Designing a nanobody against a bacterial acylphosphatase

A tryptophan on a helix, with arginines nearby and a glycine-rich loop beside it, was the landmark of this site on a bacterial acylphosphatase. The binder was a 118-residue nanobody, and both chains are numbered sequentially, without an antibody scheme. All structures and binding effects described here were computed, not measured.

Target sequence: MARARFVVQGRVQGVGFRWFVLREARRLGLVGVARNLADGTVEVLAEGRDEAVAELARALSRGPSMAQVERVDKSDLPREVNLPNSFETD

Starting nanobody: QVQLQESGGGLVQAGGSLRLSCAASGYTGSFAAMGWYRQAPGKEREFVAAIDYDGDTDYADSVKGRFTISRDNAKNTVYLQMNSLKPEDTAVYYCAAEGFDDGDTDYWGQGTQVTVSS

The predicted pose of the binder on its target:
Amino acid sequence: MARARFVVQGRVQGVGFRWFVLREARRLGLVGVARNLADGTVEVLAEGRDEAVAELARALSRGPSMAQVERVDKSDLPREVNLPNSFETD
Amino acid sequence: QVQLQESGGGLVQAGGSLRLSCAASGYTGSFAAMGWYRQAPGKEREFVAAIDYDGDTDYADSVKGRFTISRDNAKNTVYLQMNSLKPEDTAVYYCAAEGFDDGDTDYWGQGTQVTVSS
């Protein structure tokens, strides 16, 4: 099991990114959340099988067609952070 | 069959305004995002503006502060209000849409000409 925080930079807000992430995460059996941050980035918190989290990371680097992803920063998600039992957009 | 149809293009003097509209037909759901691209003669198509289903927007730096994108989700329609137009805004403007579906299907309009004279 892996728990990860991703911060995605580029043209990623207003372009359907959160719903792209939701679709990919549900297909991969991941739980968590995707949200827009005030600095123009998209934050993705995800938990699930190691290989599913790795595949999500690759999908984030691609993004939906209107997006232009410039950078994906990955970090560990602290244990005290609670995630929903499904994948949601915020 | 899904079709995007642009309207509102035309000839306008520098400093003027135009409002573009793009209505989708043949699509049974809502789009996750809609937006506008433009292509001037001899140049690559470039991003202008996008708006998602929740109303979050993004703009190219060259149009920020002058153009405003909006959408009507019930009508599957996106608008581009273009103010303070400049000759460098002259281009064919294309509407684009992205579905919520699991496919890589992007929908594009046929384009509408905007010409800004000095």

In the starting model, the binder's Ala32, Asp52, Asp54 and Phe100 surrounded that tryptophan, Trp19. From CDR2, Asp52, Asp54 and Asp56 formed salt bridges with the target's Arg18, while CDR3 reached its Arg23 and Ser65. Each variant was built on and compared with the best design so far, called the reference.

Gly103→Phe in CDR3 was predicted to boost binding and became the reference. Glycine had only grazed the target's Arg23. Phenylalanine lay against its Trp19, Phe20, Arg23 and Pro64 and made a backbone hydrogen bond with Ser65, while binder Glu98 gained contact with target Met66. The ring probably filled a largely hydrophobic space between helix and loop.

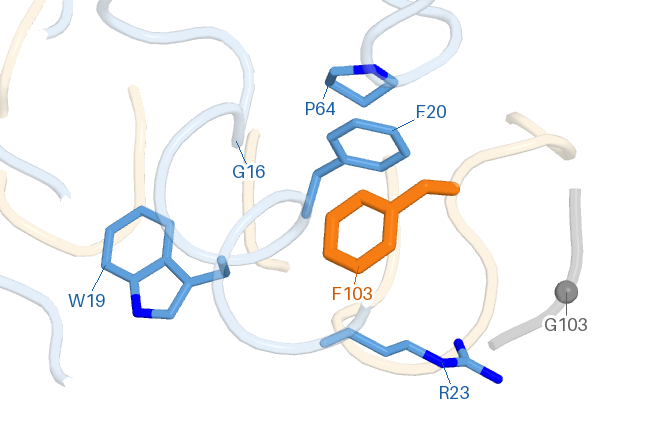
Gly103→Phe, with the old binder laid onto the new pose, the old residue gray, the new one orange, and target Trp19, Phe20, Arg23 and Pro64 blue. Only one of the repeated predictions is pictured each time, with dashes for its possible hydrogen bonds; only those that persist from model to model count as bonds in the text.

With Ala33→Arg/Gly35→Asn/Asp102→Tyr, predicted binding was far weaker. No reliable pose emerged, so there were no new contacts to inspect. In CDR1, Ala33 had rested on the target's Val15 and Gly35 had brushed its Met66. Larger polar residues may not have fitted there, but the three changes could not be separated.

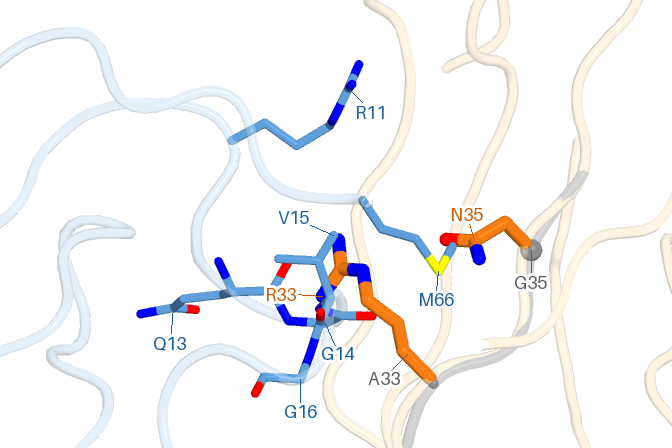
Ala33→Arg/Gly35→Asn laid onto the earlier pose, near target Gly14, Val15 and Met66.

Asp106→Pro made predicted binding stronger and was carried forward. This CDR3 aspartate had hydrogen-bonded to the target's Ser65, which proline hardly touched, so the contacts did not explain the gain. Proline may have stiffened the loop, or an already acidic CDR3 may have benefited from losing a charge.

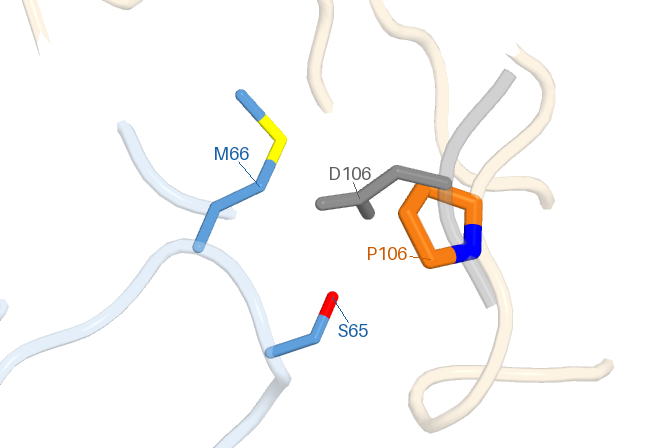
Asp106→Pro beside target Ser65 and Met66.

Ala32→Val/Asp56→Val/Asp104→Glu was predicted to boost binding, and all three changes entered the reference. In CDR1, Val32 pressed against the target's Gly16 and Trp19, which alanine had only skimmed in the preceding reference. Position 56 traded its bonds to target Arg18 and Asn36 for packing against Gln13 and Gly14, and the longer Glu104 reached target Arg23 to form a salt bridge. Together these apparently outweighed hydrogen bonds lost at binder Ile51, Glu98 and Asp101, though no single change could take the credit.

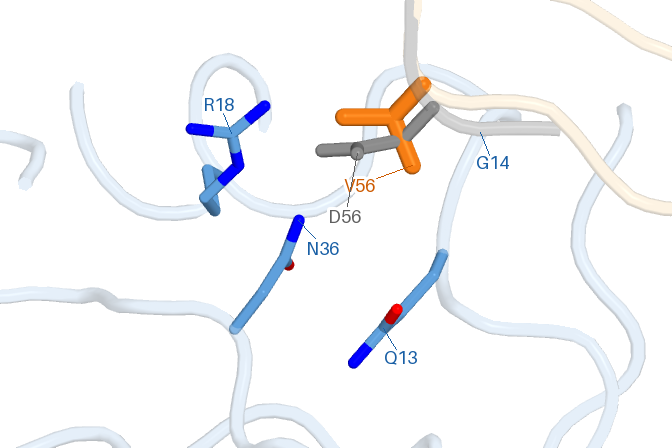
Asp56→Val with target Gln13, Gly14, Arg18 and Asn36.

Predicted binding was weaker for Asp52→Thr/Phe100→Tyr/Thr105→Ser. Thr52 still lay against the target's Gly14 and Trp19, but lacked aspartate's salt bridge to Arg18 and backbone hydrogen bond with Gly14. Tyr100 added contacts with target Arg23 as Glu104 lost its bridge there, and Ser105 came just within reach of target Ser65. The losses at position 52 were a plausible cause.

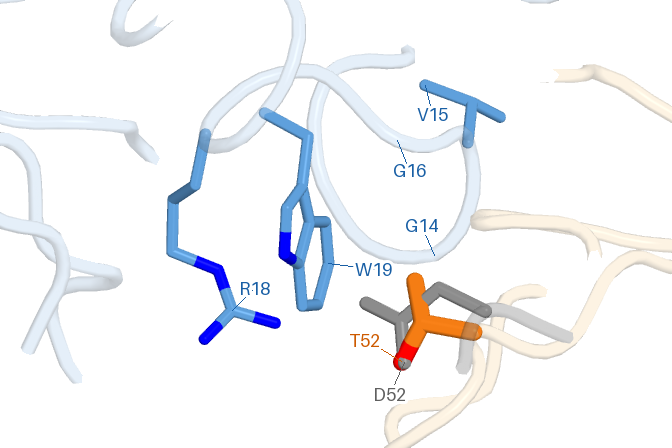
Asp52→Thr with target Gly14, Arg18 and Trp19.

Ala50→Val/Thr105→Glu/Pro106→Asn left predicted binding about the same, and the reference stood. Val50 in CDR2 turned glancing contacts into packing against the target's Gly14 and Val15. Asn106 hydrogen-bonded to target Ser65 and leaned on Met66, while Glu105 scarcely met the surface. A busier interface was not necessarily a better one.

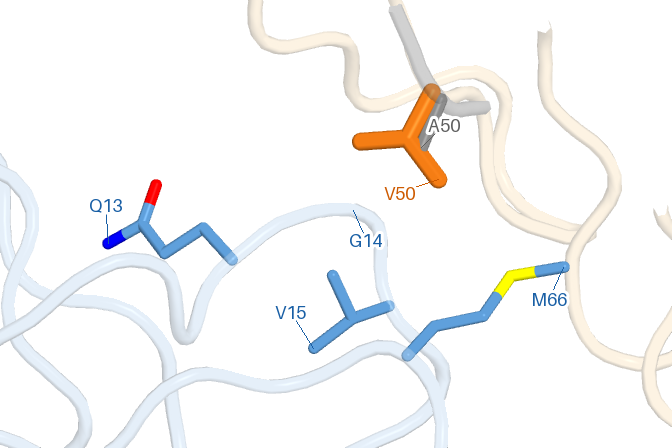
Ala50→Val near target Gly14, Val15 and Met66.

Glu98→Asp/Phe103→Gly/Pro106→Asp was predicted to diminish binding. Removing the ring at 103 abandoned its patch on the target's Trp19, Phe20, Arg23 and Pro64. The shorter Asp98 lost its hydrogen bond to target Ser65, although Asp106 regained one. Two of these changes reversed earlier gains, which probably accounted for the decline.

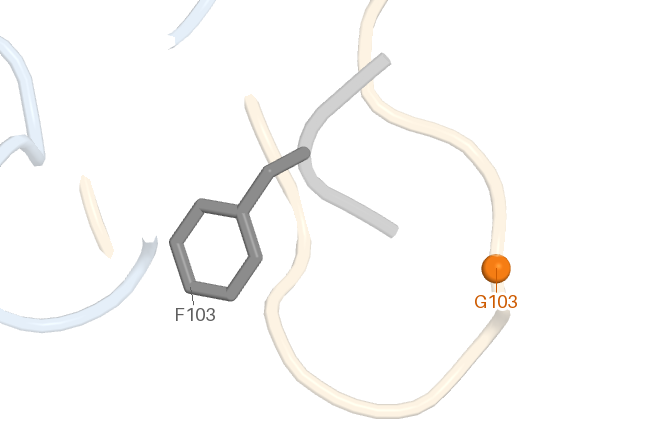
Phe103→Gly, with the old binder laid onto the new pose and no target residues drawn.

For Gly35→Ile/Tyr53→Asp/Phe100→Tyr, predicted binding was much weaker. The nanobody adopted a different pose. Tyr53 and Phe100 had both packed against the target's Trp19, but now Ile35 did so, Asp53 had no steady partner, and Tyr100 merely skimmed the target's Gly14 to Gly16. Added bulk at 35 or the lost ring at 53 may have upset the original arrangement.

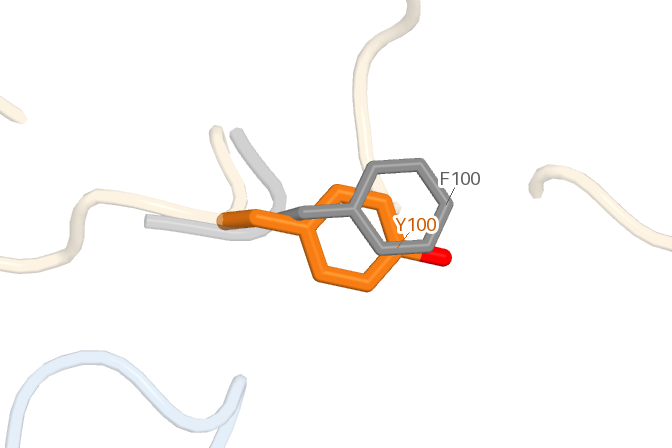
Phe100→Tyr, with the old binder laid onto the new pose and no target residues drawn.

Asp54→Glu made little difference to predicted binding and was not kept. Glutamate preserved both the salt bridge to the target's Arg18 and the packing against Trp19, suggesting that this CDR2 position had room for either acid.

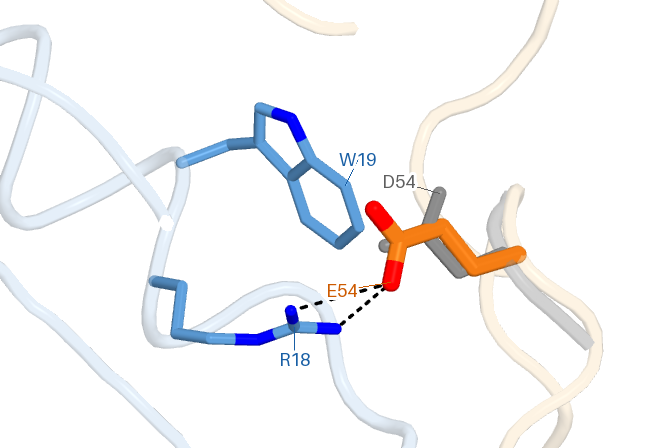
Asp54→Glu beside target Arg18 and Trp19.

On its own, Asp52→Thr was predicted to diminish binding sharply. Threonine again retained packing against the target's Gly14 and Trp19 while losing the Arg18 salt bridge and the Gly14 backbone bond, and binder Val32 slipped off target Gly16. Packing alone seemed unable to replace those polar contacts. Why the same change had cost less alongside Tyr100 and Ser105 was unclear, though the added contacts with target Arg23 may have compensated.

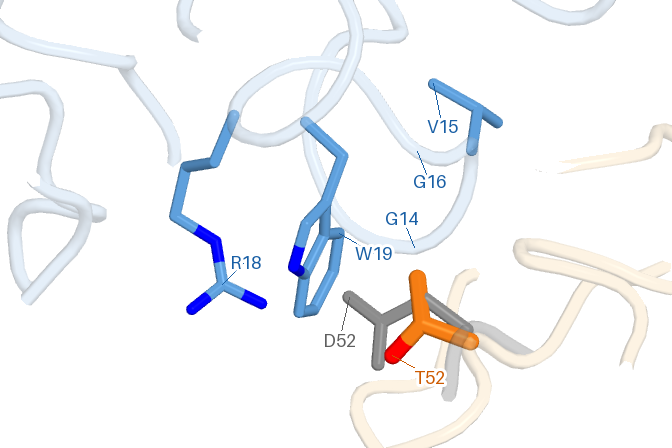
Asp52→Thr against target Gly14, Val15, Gly16, Arg18 and Trp19.

Glu98→His/Asp101→Leu/Phe103→Gln gave weaker predicted binding. Gln103 held on to the target's Phe20, Pro64 and Ser65 but no longer covered Trp19 or Arg23. His98 exchanged a hydrogen bond to target Ser65 for contact with Met66, and the backbone of Leu101 bonded to target Arg23. A slim polar side chain was probably a poor substitute for the ring, although that change was not isolated.

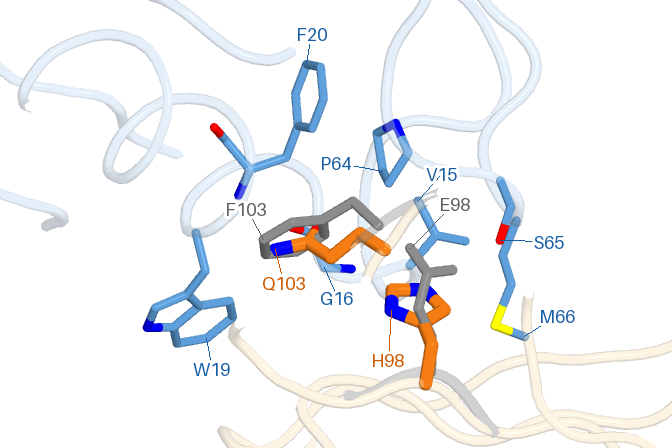
Phe103→Gln/Glu98→His with target Trp19, Phe20, Pro64, Ser65 and Met66.

Predicted binding was essentially unchanged by Glu98→Ser, so the reference remained. Serine gave up the hydrogen bond to the target's Ser65, while the backbone of binder Phe103 gained another to that residue. Neither length nor charge appeared essential at 98.

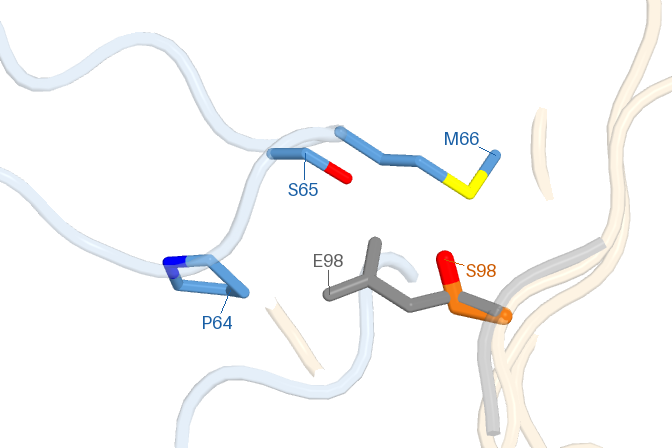
Glu98→Ser near target Pro64, Ser65 and Met66.

Glu98→Thr likewise left predicted binding level and was not adopted. Threonine did keep the hydrogen bond to the target's Ser65, and binder Ile51 and Phe103 gained backbone bonds. Since serine and threonine fared alike, the bond from position 98 probably mattered little.

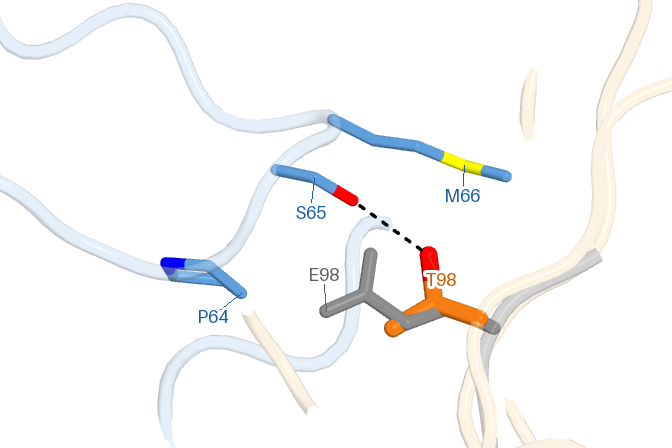
Glu98→Thr near target Pro64, Ser65 and Met66.

With Asp52→Glu/Asp58→Glu/Glu104→Asp, predicted binding became far weaker. Glu52 kept the salt bridge to the target's Arg18 and hydrogen-bonded to the backbone of Gly14, Val15 and Gly16, but its own backbone no longer paired with Gly14. Binder Val32 and Asp54 each lost some packing, as though the longer acid had displaced its neighbors. Glu58 stayed on target Arg11, whereas Asp104 lost the bridge to target Arg23, so position 52 may not have been solely responsible.

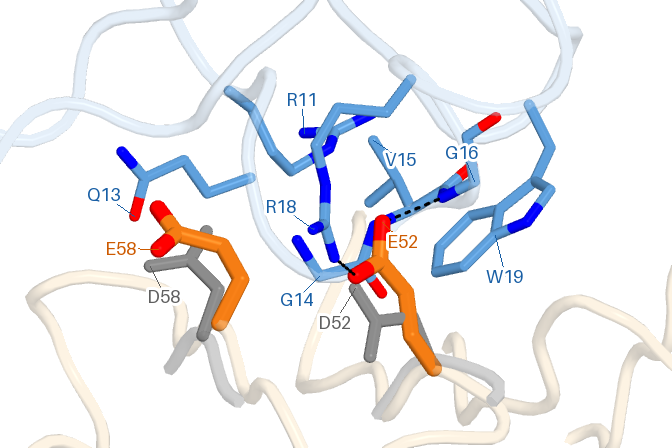
Asp52→Glu/Asp58→Glu with target Arg11, Gly14, Val15, Gly16, Arg18 and Trp19.

Asp52→Tyr/Val56→Leu/Phe103→Met was predicted to diminish binding greatly. The nanobody could not be placed with confidence. The variant removed both the acid facing the target's Arg18 and the ring on its Trp19 and Phe20, and enlarged the residue beside its Gln13. Any of these could have contributed.

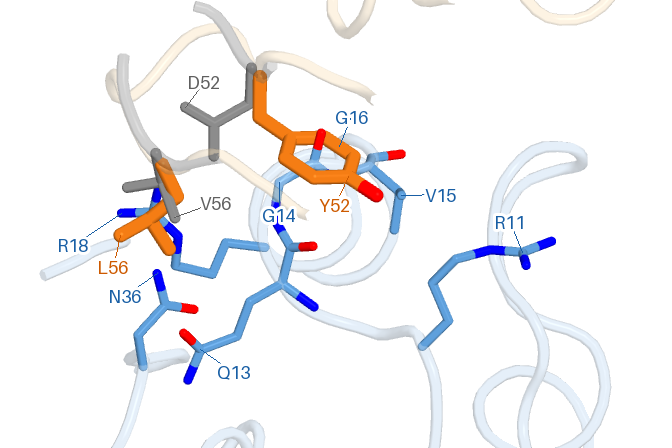
Asp52→Tyr/Val56→Leu laid onto the earlier pose, near target Gln13, Gly14, Arg18 and Asn36.

Much weaker predicted binding also followed Asp52→Met/Asp58→Tyr/Thr105→Leu, again without a dependable pose. Asp58 had lain against the target's Arg11, and Thr105 had lacked a steady contact. Given the earlier results, replacing Asp52 with a long, uncharged side chain was the likeliest cause.

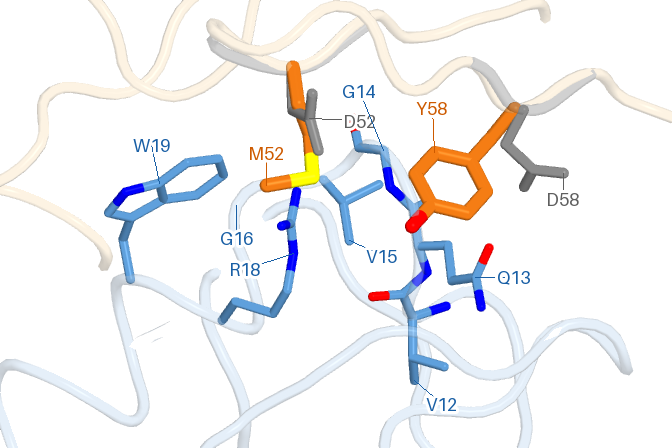
Asp52→Met/Asp58→Tyr laid onto the earlier pose, near target Gln13, Gly14, Arg18 and Trp19.

Ala50→Phe/Ile51→Val/Tyr53→Phe, all in CDR2, made predicted binding weaker. Phe50 reached the target's Arg11, Val15 and Met66, and position 51 stayed marginal. However, Phe53 nearly let go of target Trp19, and binder Val56 lost its packing against target Gln13. The large ring at 50 may have shifted the loop, or the tyrosine hydroxyl may have mattered.

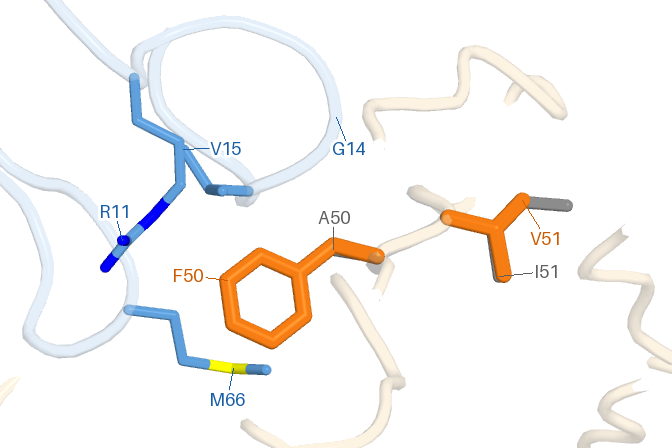
Ala50→Phe/Ile51→Val with target Arg11, Gly14, Val15 and Met66.

Val32→Leu/Ala33→Glu/Pro106→Thr was predicted to diminish binding severely, and no trustworthy pose was found. Val32 and Ala33 had fitted against the target's Val15, Gly16 and Trp19. Like the earlier arginine, a long charged residue at 33 probably suited that hydrophobic valine poorly, though neither was tested alone.

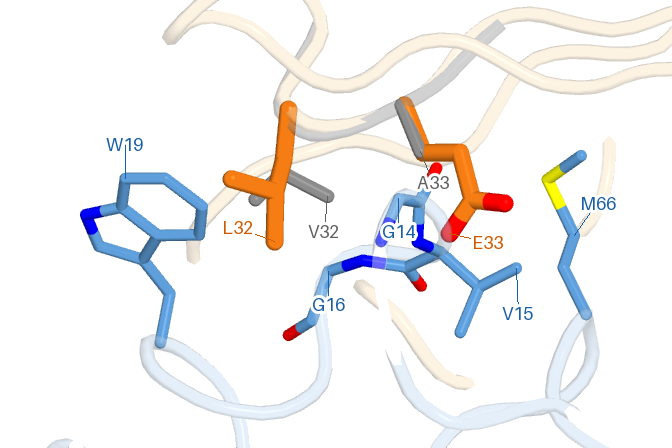
Ala33→Glu/Val32→Leu laid onto the earlier pose, near target Val15, Gly16 and Trp19.

With Asp52→Lys, predicted binding was far weaker. This one change was enough to leave the pose uncertain. In the reference arrangement it would have put a long, positively charged side chain beside the target's Arg18, presumably replacing attraction with repulsion and crowding.

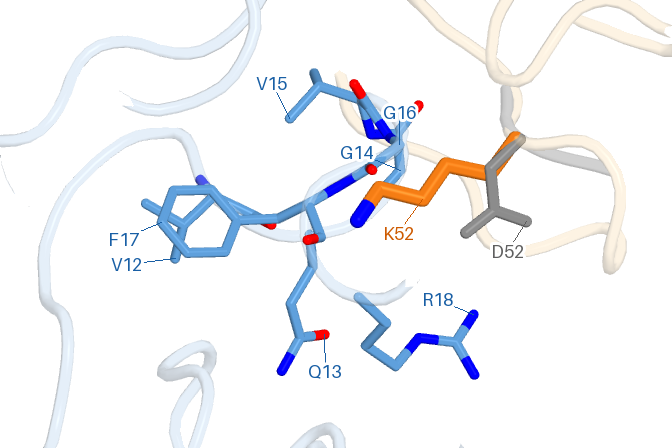
Asp52→Lys laid onto the earlier pose, near target Gly14, Gly16 and Arg18.

The best design overall carried Ala32→Val/Asp56→Val/Gly103→Phe/Asp104→Glu/Asp106→Pro. Its predicted binding was far stronger than that of the starting nanobody, and its interface was modelled with confidence.

Final sequence: QVQLQESGGGLVQAGGSLRLSCAASGYTGSFVAMGWYRQAPGKEREFVAAIDYDGVTDYADSVKGRFTISRDNAKNTVYLQMNSLKPEDTAVYYCAAEGFDDFETPYWGQGTQVTVSS

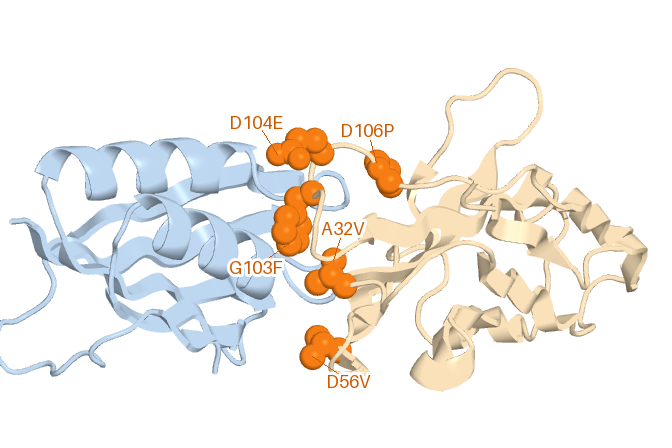
The final complex, with the target pale blue, the binder pale orange and the side chains that differ from the start as orange spheres.

The predictions favored a binder that surrounded the target's Trp19 with nonpolar side chains and offered acids to its Arg18 and Arg23. The clearest preferences were at binder positions 52 and 103. Asp52 combined a salt bridge to target Arg18 with backbone pairing to Gly14, and every variant that replaced it fared worse, even the one with glutamate. Phe103 supplied an aromatic ring spanning target Trp19, Phe20, Arg23 and Pro64. Proline was favored at 106 despite little contact, and Val32, Val56 and Glu104 were favored as a group. Binder Tyr53 and Phe100 completed the packing around the tryptophan, while position 54 accepted either acid and 98 accepted small polar residues.

The predictions argued against altering Asp52 or removing the ring at 103. Less directly, because the evidence came from combined changes, they also disfavored large or charged residues at binder positions 33 and 35, and new contacts gained at the expense of those on the target's Trp19.